# Side-chain replacements in a nanobody modelled against a DUF4911 domain-containing protein

The target is a DUF4911 domain-containing protein, represented by this sequence: MKDKPQTIKATIASGFLDQYIEMLVPALKRKFDVKPGIEGSIFMESGGTDEMLIRFLSNDETAQDIFDFINSKWQFESEPQLIS

The starting nanobody, numbered sequentially along the chain like the target, is: EVQLLESGGGEVQPGGSLRLSCAASGFTGEIIAESWYRQAPGKQREWVSVIKKDGEKLYAESVKGRFTISRDNAKNTLYLQMSSLRAEDTAVYYCAKFVRYSEDSVGLYWGQGTLVTVKP

In silico complex, binder last:
Amino acid sequence: MKDKPQTIKATIASGFLDQYIEMLVPALKRKFDVKPGIEGSIFMESGGTDEMLIRFLSNDETAQDIFDFINSKWQFESEPQLIS
Amino acid sequence: EVQLLESGGGEVQPGGSLRLSCAASGFTGEIIAESWYRQAPGKQREWVSVIKKDGEKLYAESVKGRFTISRDNAKNTLYLQMSSLRAEDTAVYYCAKFVRYSEDSVGLYWGQGTLVTVKP
């Protein structure tokens, strides 16, 4: 399968976006040889959670492997979703 | 087993000060960021402040200049110094810790909360 844009949506506790970025980007590059971009809400004073979008180029099989890794090894406020 | 225990809440007059503490025990991983949240009755939980491993401190706009986050690594304790308290600061305050277990594995832990009441 040819590489295409992939998106994983995750919900995190507000105030931790930088830590997720600093830990997750190198882990994905190391394990899957992808260069993810992570986009999130700027810190919100209400709600207590932020939405984080993890974007990368991969085939669907690799994207599923990345999702399984994130979902099994990383903690989120709700279960992440692979959006394709 | 991980345990976070907040203390230091209580009743205070407007303009008063309190210092909250969060004692941590049972961690087997590395704490890489620590935060305070609060929840007023009937409202959503709200982020207050974070201190990162490198010492960088960030605050919600509503508390800048009045609250100071700090930690004592020798005591494994996180603090929130609150001053110039207002009625809208009334809430249950929670600490949270972002913990790395390995290069590839992280967790987020919450305390049970301590009540701060600022009298009208």

All structures and outcomes described here are computed predictions rather than measurements.

(1) The first candidate changes binder leucine 108 to aspartate in CDR3. The leucine rests against target Phe16, and its backbone forms a hydrogen bond with target Gln75. Predicted binding goes down, so the starting nanobody remains the parent sequence. The candidate cannot be placed reliably on the target, which leaves its contacts unknown, but a charge beside an aromatic ring is plausibly a poor substitute for nonpolar packing.

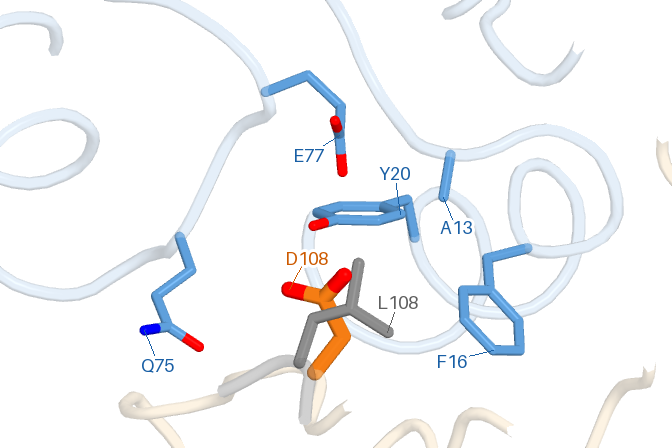
Leucine 108 to aspartate, with the old side chain in gray, the new one in orange, and target Ala13, Phe16, Tyr20, Gln75 and Glu77 in blue. Here and below, any dashes link polar atoms that lie close in one sampled model; the discussion ignores those that don't recur across predictions.

(2) In CDR1, the replacement of serine 35 to tyrosine alters a small residue that also lies against target Phe16. The computational screen predicts weaker binding, and the parent sequence is kept. No dependable arrangement of the complex emerges. A likely explanation is that the space beside Phe16 accommodates a serine but has no room for another ring.

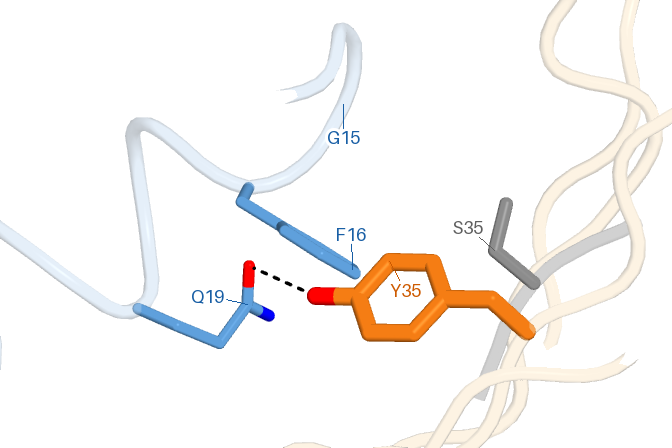
Serine 35 to tyrosine, shown with target Gly15, Phe16 and Gln19.

(3) This candidate changes phenylalanine 98 to threonine in CDR3, where the ring contacts the target's helical residues Phe16, Gln19 and Tyr20. The model indicates a weaker interface, and the replacement is dropped. The binding geometry becomes uncertain, perhaps because a short, partly polar side chain covers too little of this largely hydrophobic surface.

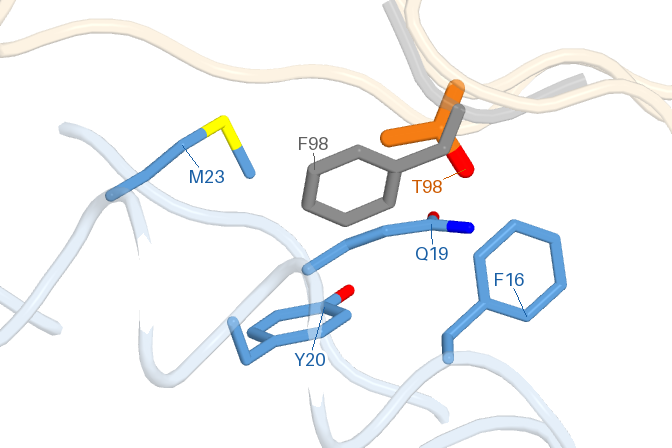
Phenylalanine 98 to threonine, shown with target Phe16, Gln19, Tyr20 and Met23.

(4) Further along CDR3, the replacement is aspartate 104 to tryptophan. The aspartate forms salt bridges with target Arg30 and Lys31, lies against Lys31 and Phe69, and hydrogen-bonds through its backbone to Trp74. The change seems not to matter for predicted binding and is not adopted. Tryptophan keeps the backbone bond and spreads over target Ala27, Arg30, Lys31 and Phe69, which may compensate for the lost salt bridges. Elsewhere, binder Tyr37 trades contact with target Gly48 for Phe16, and binder Lys52 stops packing against target Asp18.

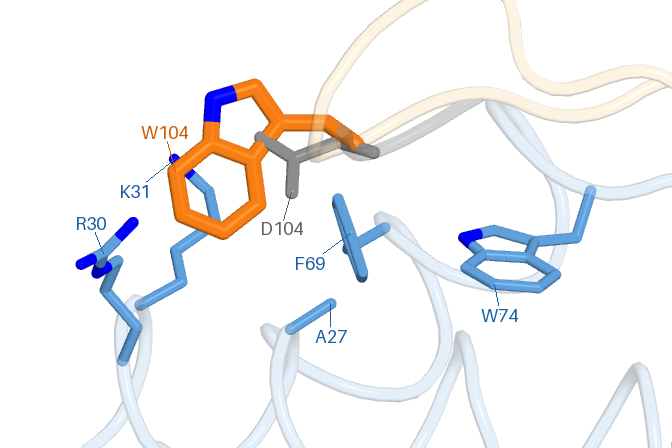
Aspartate 104 to tryptophan, shown with target Ala27, Arg30, Lys31, Phe69 and Trp74.

(5) The replacement of lysine 57 to threonine concerns a CDR2 residue with no persistent contact with the target. Predicted binding stays where it was, and the parent sequence stands. Threonine makes no lasting contact either, suggesting that the position is too far from the target for its charge or length to count.

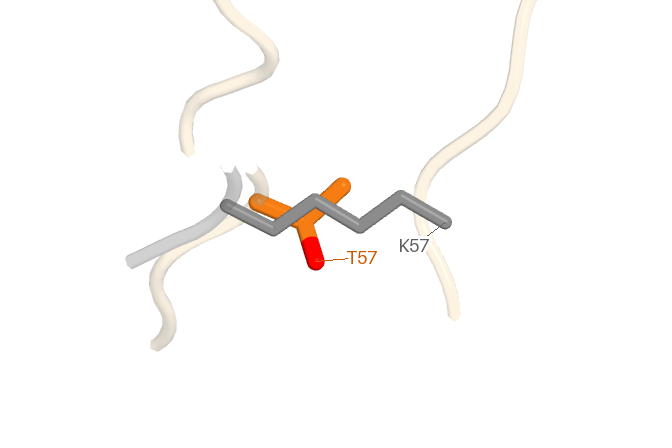
Lysine 57 to threonine, with no target residue near enough to be drawn.

(6) Returning to CDR3, this candidate changes phenylalanine 98 to serine, removing the ring that meets target Phe16, Gln19 and Tyr20. The screen predicts a loss of binding strength, so phenylalanine stays. As with threonine, the nanobody has no well-defined position on the target. The two results suggest that a small hydroxyl-bearing residue supplies too little nonpolar surface here.

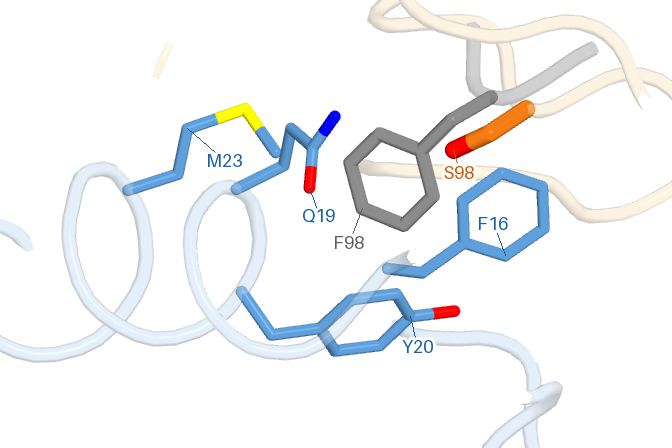
Phenylalanine 98 to serine, shown with target Phe16, Gln19, Tyr20 and Met23.

(7) The replacement of phenylalanine 98 to leucine again removes the ring from target Phe16, Gln19 and Tyr20. The model indicates a far stronger interface, and this candidate becomes the parent sequence. Leucine contacts target Phe16, Tyr20 and now Met23. Binder Val50 also settles against target Gly15 and Phe16, and binder Arg45 gains a hydrogen bond to the backbone of target Gly47, while packing is lost between binder Tyr37 and target Gly48 and between binder Lys52 and target Asp18. Leucine probably preserves hydrophobic coverage while its smaller bulk lets neighbouring residues sit closer.

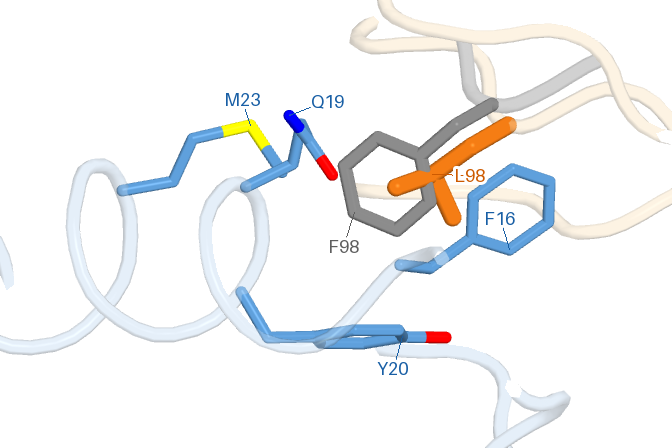
Phenylalanine 98 to leucine, shown with target Phe16, Gln19, Tyr20 and Met23.

(8) With Leu98 in place, the next replacement is alanine 33 to phenylalanine in CDR1. The alanine sits against target Phe16 and Gln19. The change appears to hurt predicted binding severely and is discarded. No trustworthy model of the complex results, but it is reasonable to infer that a ring overfills a site suited to a methyl group.

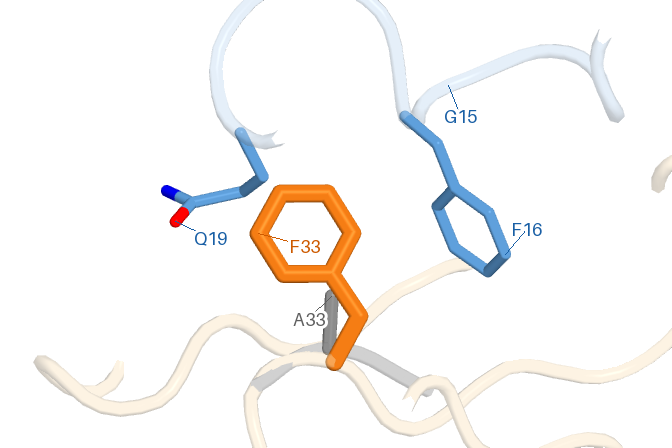
Alanine 33 to phenylalanine, shown with target Gly15, Phe16 and Gln19.

(9) This candidate changes leucine 98 to tryptophan, at the CDR3 position that now touches target Phe16, Tyr20 and Met23. Predicted binding falls sharply, and leucine is retained. The new contacts cannot be assigned with confidence. Since leucine also outperforms phenylalanine, the site seems to have a size limit that the rigid indole exceeds.

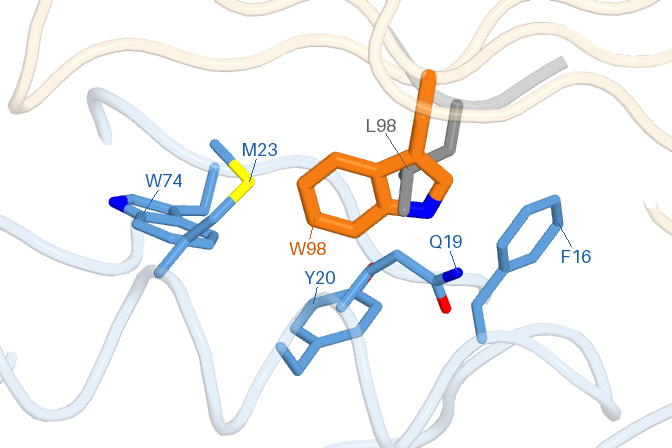
Leucine 98 to tryptophan, shown with target Phe16, Gln19, Tyr20, Met23 and Trp74.

(10) The replacement of glycine 107 to leucine adds a side chain where CDR3 only grazes target Gln75. The screen predicts much weaker binding, so the parent sequence is unchanged. Leucine makes no more contact with Gln75, while binder Val50 loses its contact with target Gly15 and binder Trp110 loses a hydrogen bond to target Glu77. The cost may be indirect, with glycine permitting a loop shape that leucine disturbs.

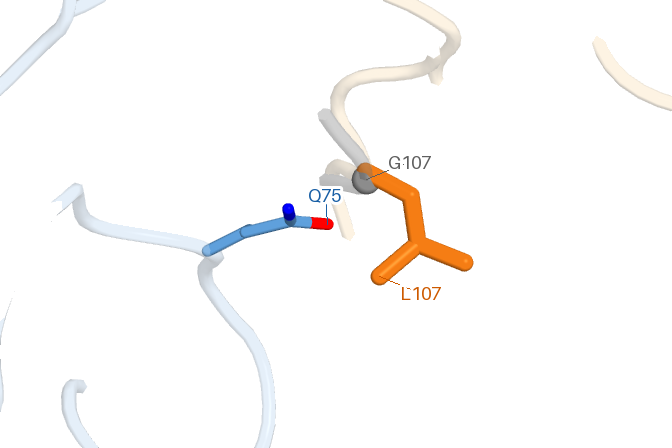
Glycine 107 to leucine, shown with target Gln75.

(11) At the base of CDR3, the candidate changes lysine 97 to tryptophan. The lysine has only marginal contact with target Phe16. In the model the interface is about as strong as before, and the replacement is not carried forward. Tryptophan finds no stable partner on the target, probably because this side chain points away from the surface that binder Leu98 engages.

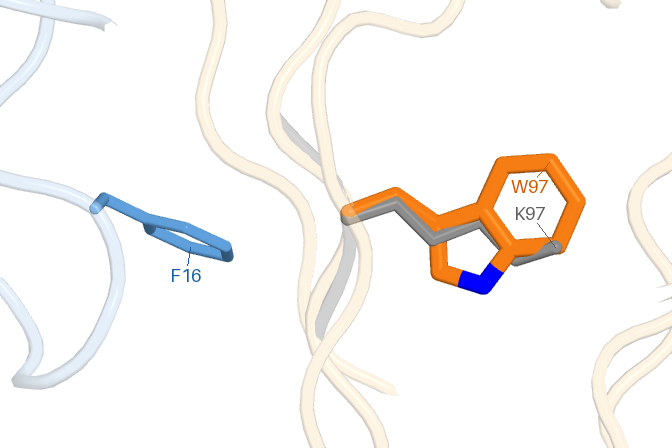
Lysine 97 to tryptophan, shown with target Phe16.

(12) The replacement of glycine 107 to proline revisits the CDR3 residue that brushes target Gln75. It appears highly damaging to predicted binding, and glycine is kept. The nanobody's placement is too uncertain to describe. Proline restricts the backbone and lacks an amide hydrogen, so this result, like that for leucine, suggests a need for glycine's flexibility or small size.

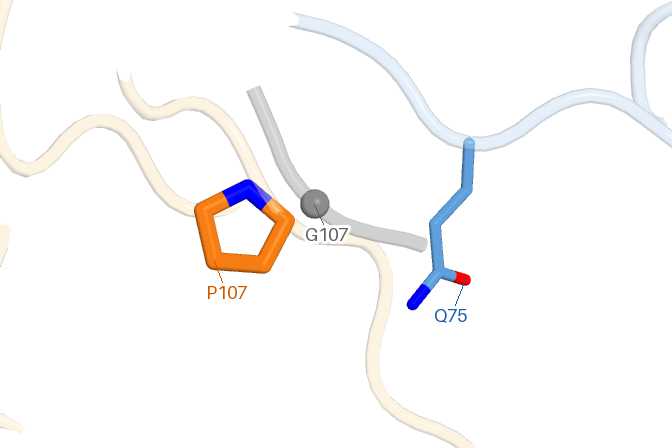
Glycine 107 to proline, shown with target Gln75.

(13) This candidate changes leucine 98 to proline, where the leucine spans target Phe16, Tyr20 and Met23. Predicted binding drops steeply, and the parent sequence stands. Proline reaches only Phe16. Binder Val50 also loses target Gly15 and Phe16, and binder Arg45 loses its hydrogen bond to the backbone of target Gly47. These contacts arrived with leucine, which supports the inference that position 98 influences how the surrounding surface seats itself.

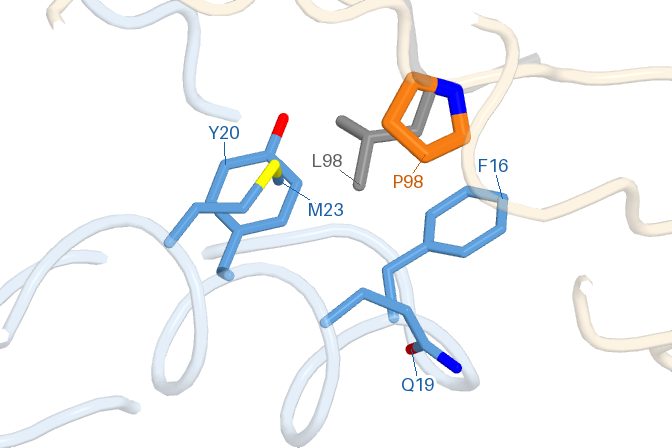
Leucine 98 to proline, shown with target Phe16, Gln19, Tyr20 and Met23.

(14) The replacement of leucine 108 to valine shortens a CDR3 side chain that, in the parent sequence, leans on target Phe16. It seems to help predicted binding, and the candidate, carrying Leu98 and Val108, becomes the parent sequence. Valine gives up the Phe16 contact but makes a backbone hydrogen bond to target Gln75, as this position did in the starting nanobody. Binder Trp110 loses its hydrogen bond to target Glu77. Valine favors an extended backbone and may therefore align this stretch with the target while keeping it nonpolar.

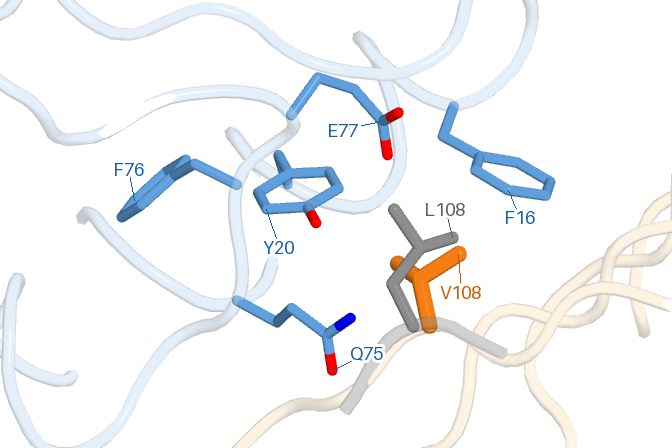
Leucine 108 to valine, shown with target Phe16, Tyr20, Gln75, Phe76 and Glu77.

(15) In CDR1, the candidate changes isoleucine 32 to leucine, at a residue resting on target Gln19. The screen predicts weaker binding, so isoleucine remains. Leucine touches both Gln19 and Met23 of the target, and binder Tyr37 gains contact with target Ala13. However, binder Leu98 loses Met23 and binder Lys52 loses Gln19. The new side chain may be taking its contact at the expense of a more useful one made by Leu98.

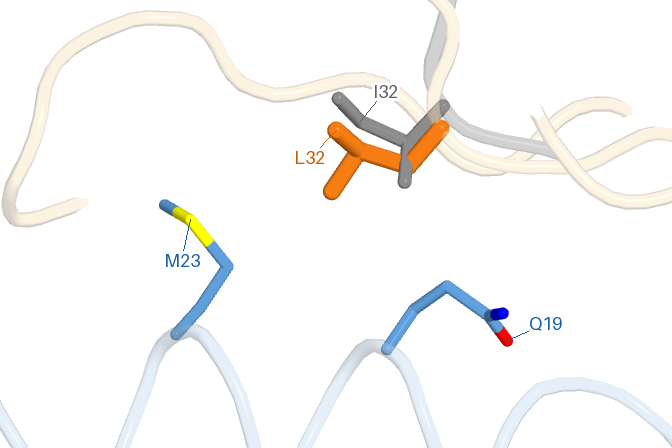
Isoleucine 32 to leucine, shown with target Gln19 and Met23.

(16) The replacement of glutamate 34 to methionine removes a charge from a CDR1 position that scarcely reaches target Phe16. The modelled interface is neither clearly stronger nor weaker, and the parent sequence is kept. Methionine is equally peripheral, which may explain the tolerance. Binder Ile32 gains contact with target Met23 and binder Trp110 regains its hydrogen bond to target Glu77, without evident benefit.

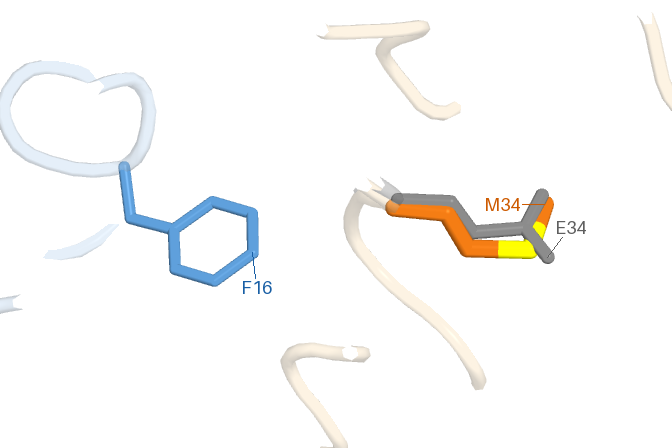
Glutamate 34 to methionine, shown with target Phe16.

(17) This candidate changes valine 108 to asparagine in CDR3, where the valine's backbone bonds to target Gln75. The change seems to hurt predicted binding and is set aside. Asparagine keeps that bond and touches target Phe16, and the hydrogen bond from binder Trp110 to target Glu77 returns, so the contacts do not explain the decline. Taken with the aspartate result, it may reflect the cost of partly burying a polar group.

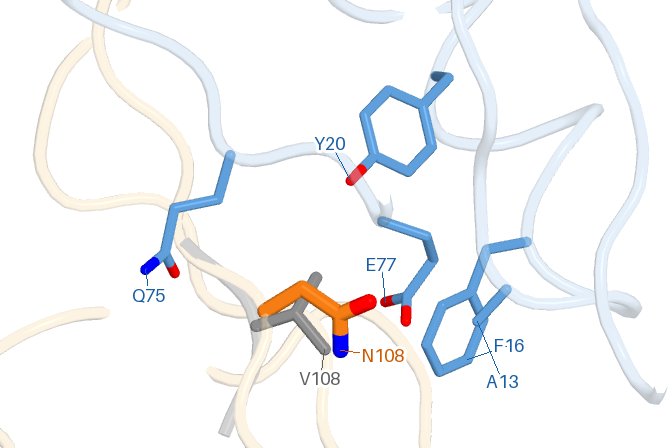
Valine 108 to asparagine, shown with target Ala13, Phe16, Tyr20, Gln75 and Glu77.

(18) The replacement of serine 105 to glutamine lengthens a CDR3 side chain that hydrogen-bonds to the backbone of target Lys73. Predicted binding holds steady, and serine is retained. Glutamine loses the bond and only skims Lys73. That bond therefore seems to contribute little, perhaps because water can satisfy the same groups.

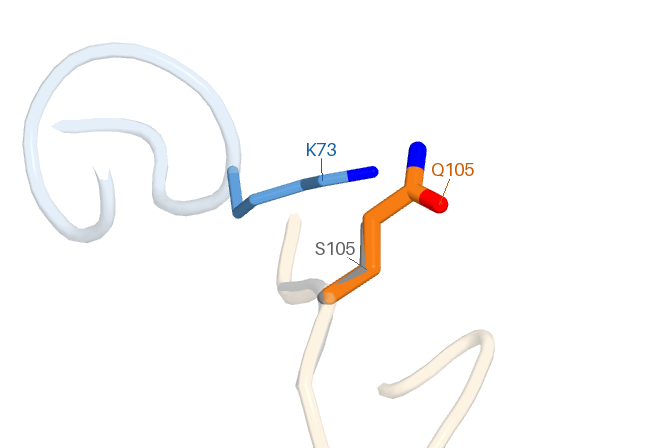
Serine 105 to glutamine, shown with target Lys73.

(19) This candidate changes aspartate 104 to isoleucine in CDR3. The aspartate pairs with the charges of target Arg30 and Lys31, contacts Lys31 and Phe69, and bonds through its backbone to Trp74. The screen predicts weaker binding, and the parent sequence stands. Isoleucine keeps only the Phe69 contact and the backbone bond. Binder Glu103 stops packing against target Arg30, although binder Ile32 gains target Met23. Unlike tryptophan, isoleucine is presumably too small to offset the lost salt bridges with broad packing.

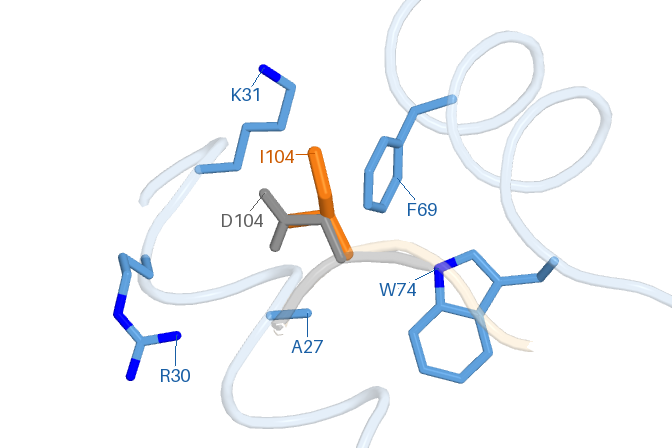
Aspartate 104 to isoleucine, shown with target Ala27, Arg30, Lys31, Phe69 and Trp74.

The best design overall combines phenylalanine 98 to leucine with leucine 108 to valine. It is predicted to bind far better than the starting nanobody, and its interface is modelled with moderate confidence.

Its sequence is: EVQLLESGGGEVQPGGSLRLSCAASGFTGEIIAESWYRQAPGKQREWVSVIKKDGEKLYAESVKGRFTISRDNAKNTLYLQMSSLRAEDTAVYYCAKLVRYSEDSVGVYWGQGTLVTVKP

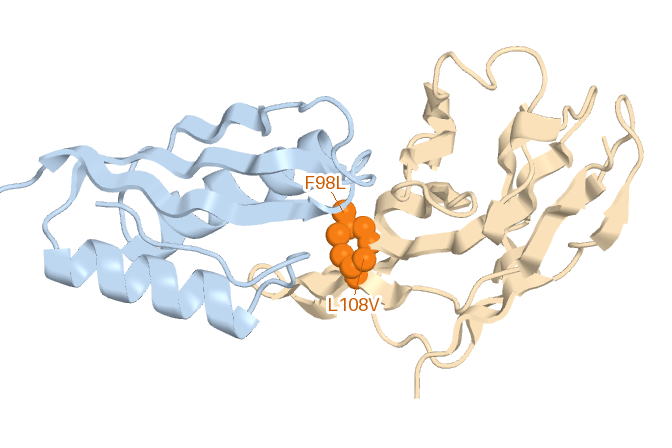
The whole final complex, with the target in pale blue, the binder in pale orange, and the side chains that differ from the start as orange spheres.

Against this target, the predictions favor a close fit around the helical surface formed by Phe16, Gln19, Tyr20 and Met23. Binder position 98 meets this surface in the final model and does best with a medium-sized aliphatic side chain: leucine is preferred to aromatic residues, small polar residues and proline. Beside it, the predictions favor keeping binder Ala33 and Ser35 small, and isoleucine over leucine at position 32.

Where CDR3 runs along target Lys73 to Gln75, binder Asp104, Val106 and Val108 supply backbone hydrogen bonds. Here the predictions favor glycine at 107 and a compact, nonpolar valine at 108. Facing target Arg30 and Lys31, binder Glu103 and Asp104 provide complementary charge, and tryptophan is an about equal alternative at 104 whereas isoleucine is not. The binder's framework residues Tyr37, Gln44, Arg45, Trp47 and Trp110 also contact the target, but their preferences are untested. The replacements at binder positions 34, 57, 97 and 105 make little difference.

The predictions thus favor avoiding bulky rings at binder positions 33, 35 and 98, proline at 98 or 107, added bulk at 107, and polar side chains at 108. Extra contacts alone do not reliably improve predicted binding, and both gains come from making a hydrophobic side chain somewhat smaller while keeping it hydrophobic.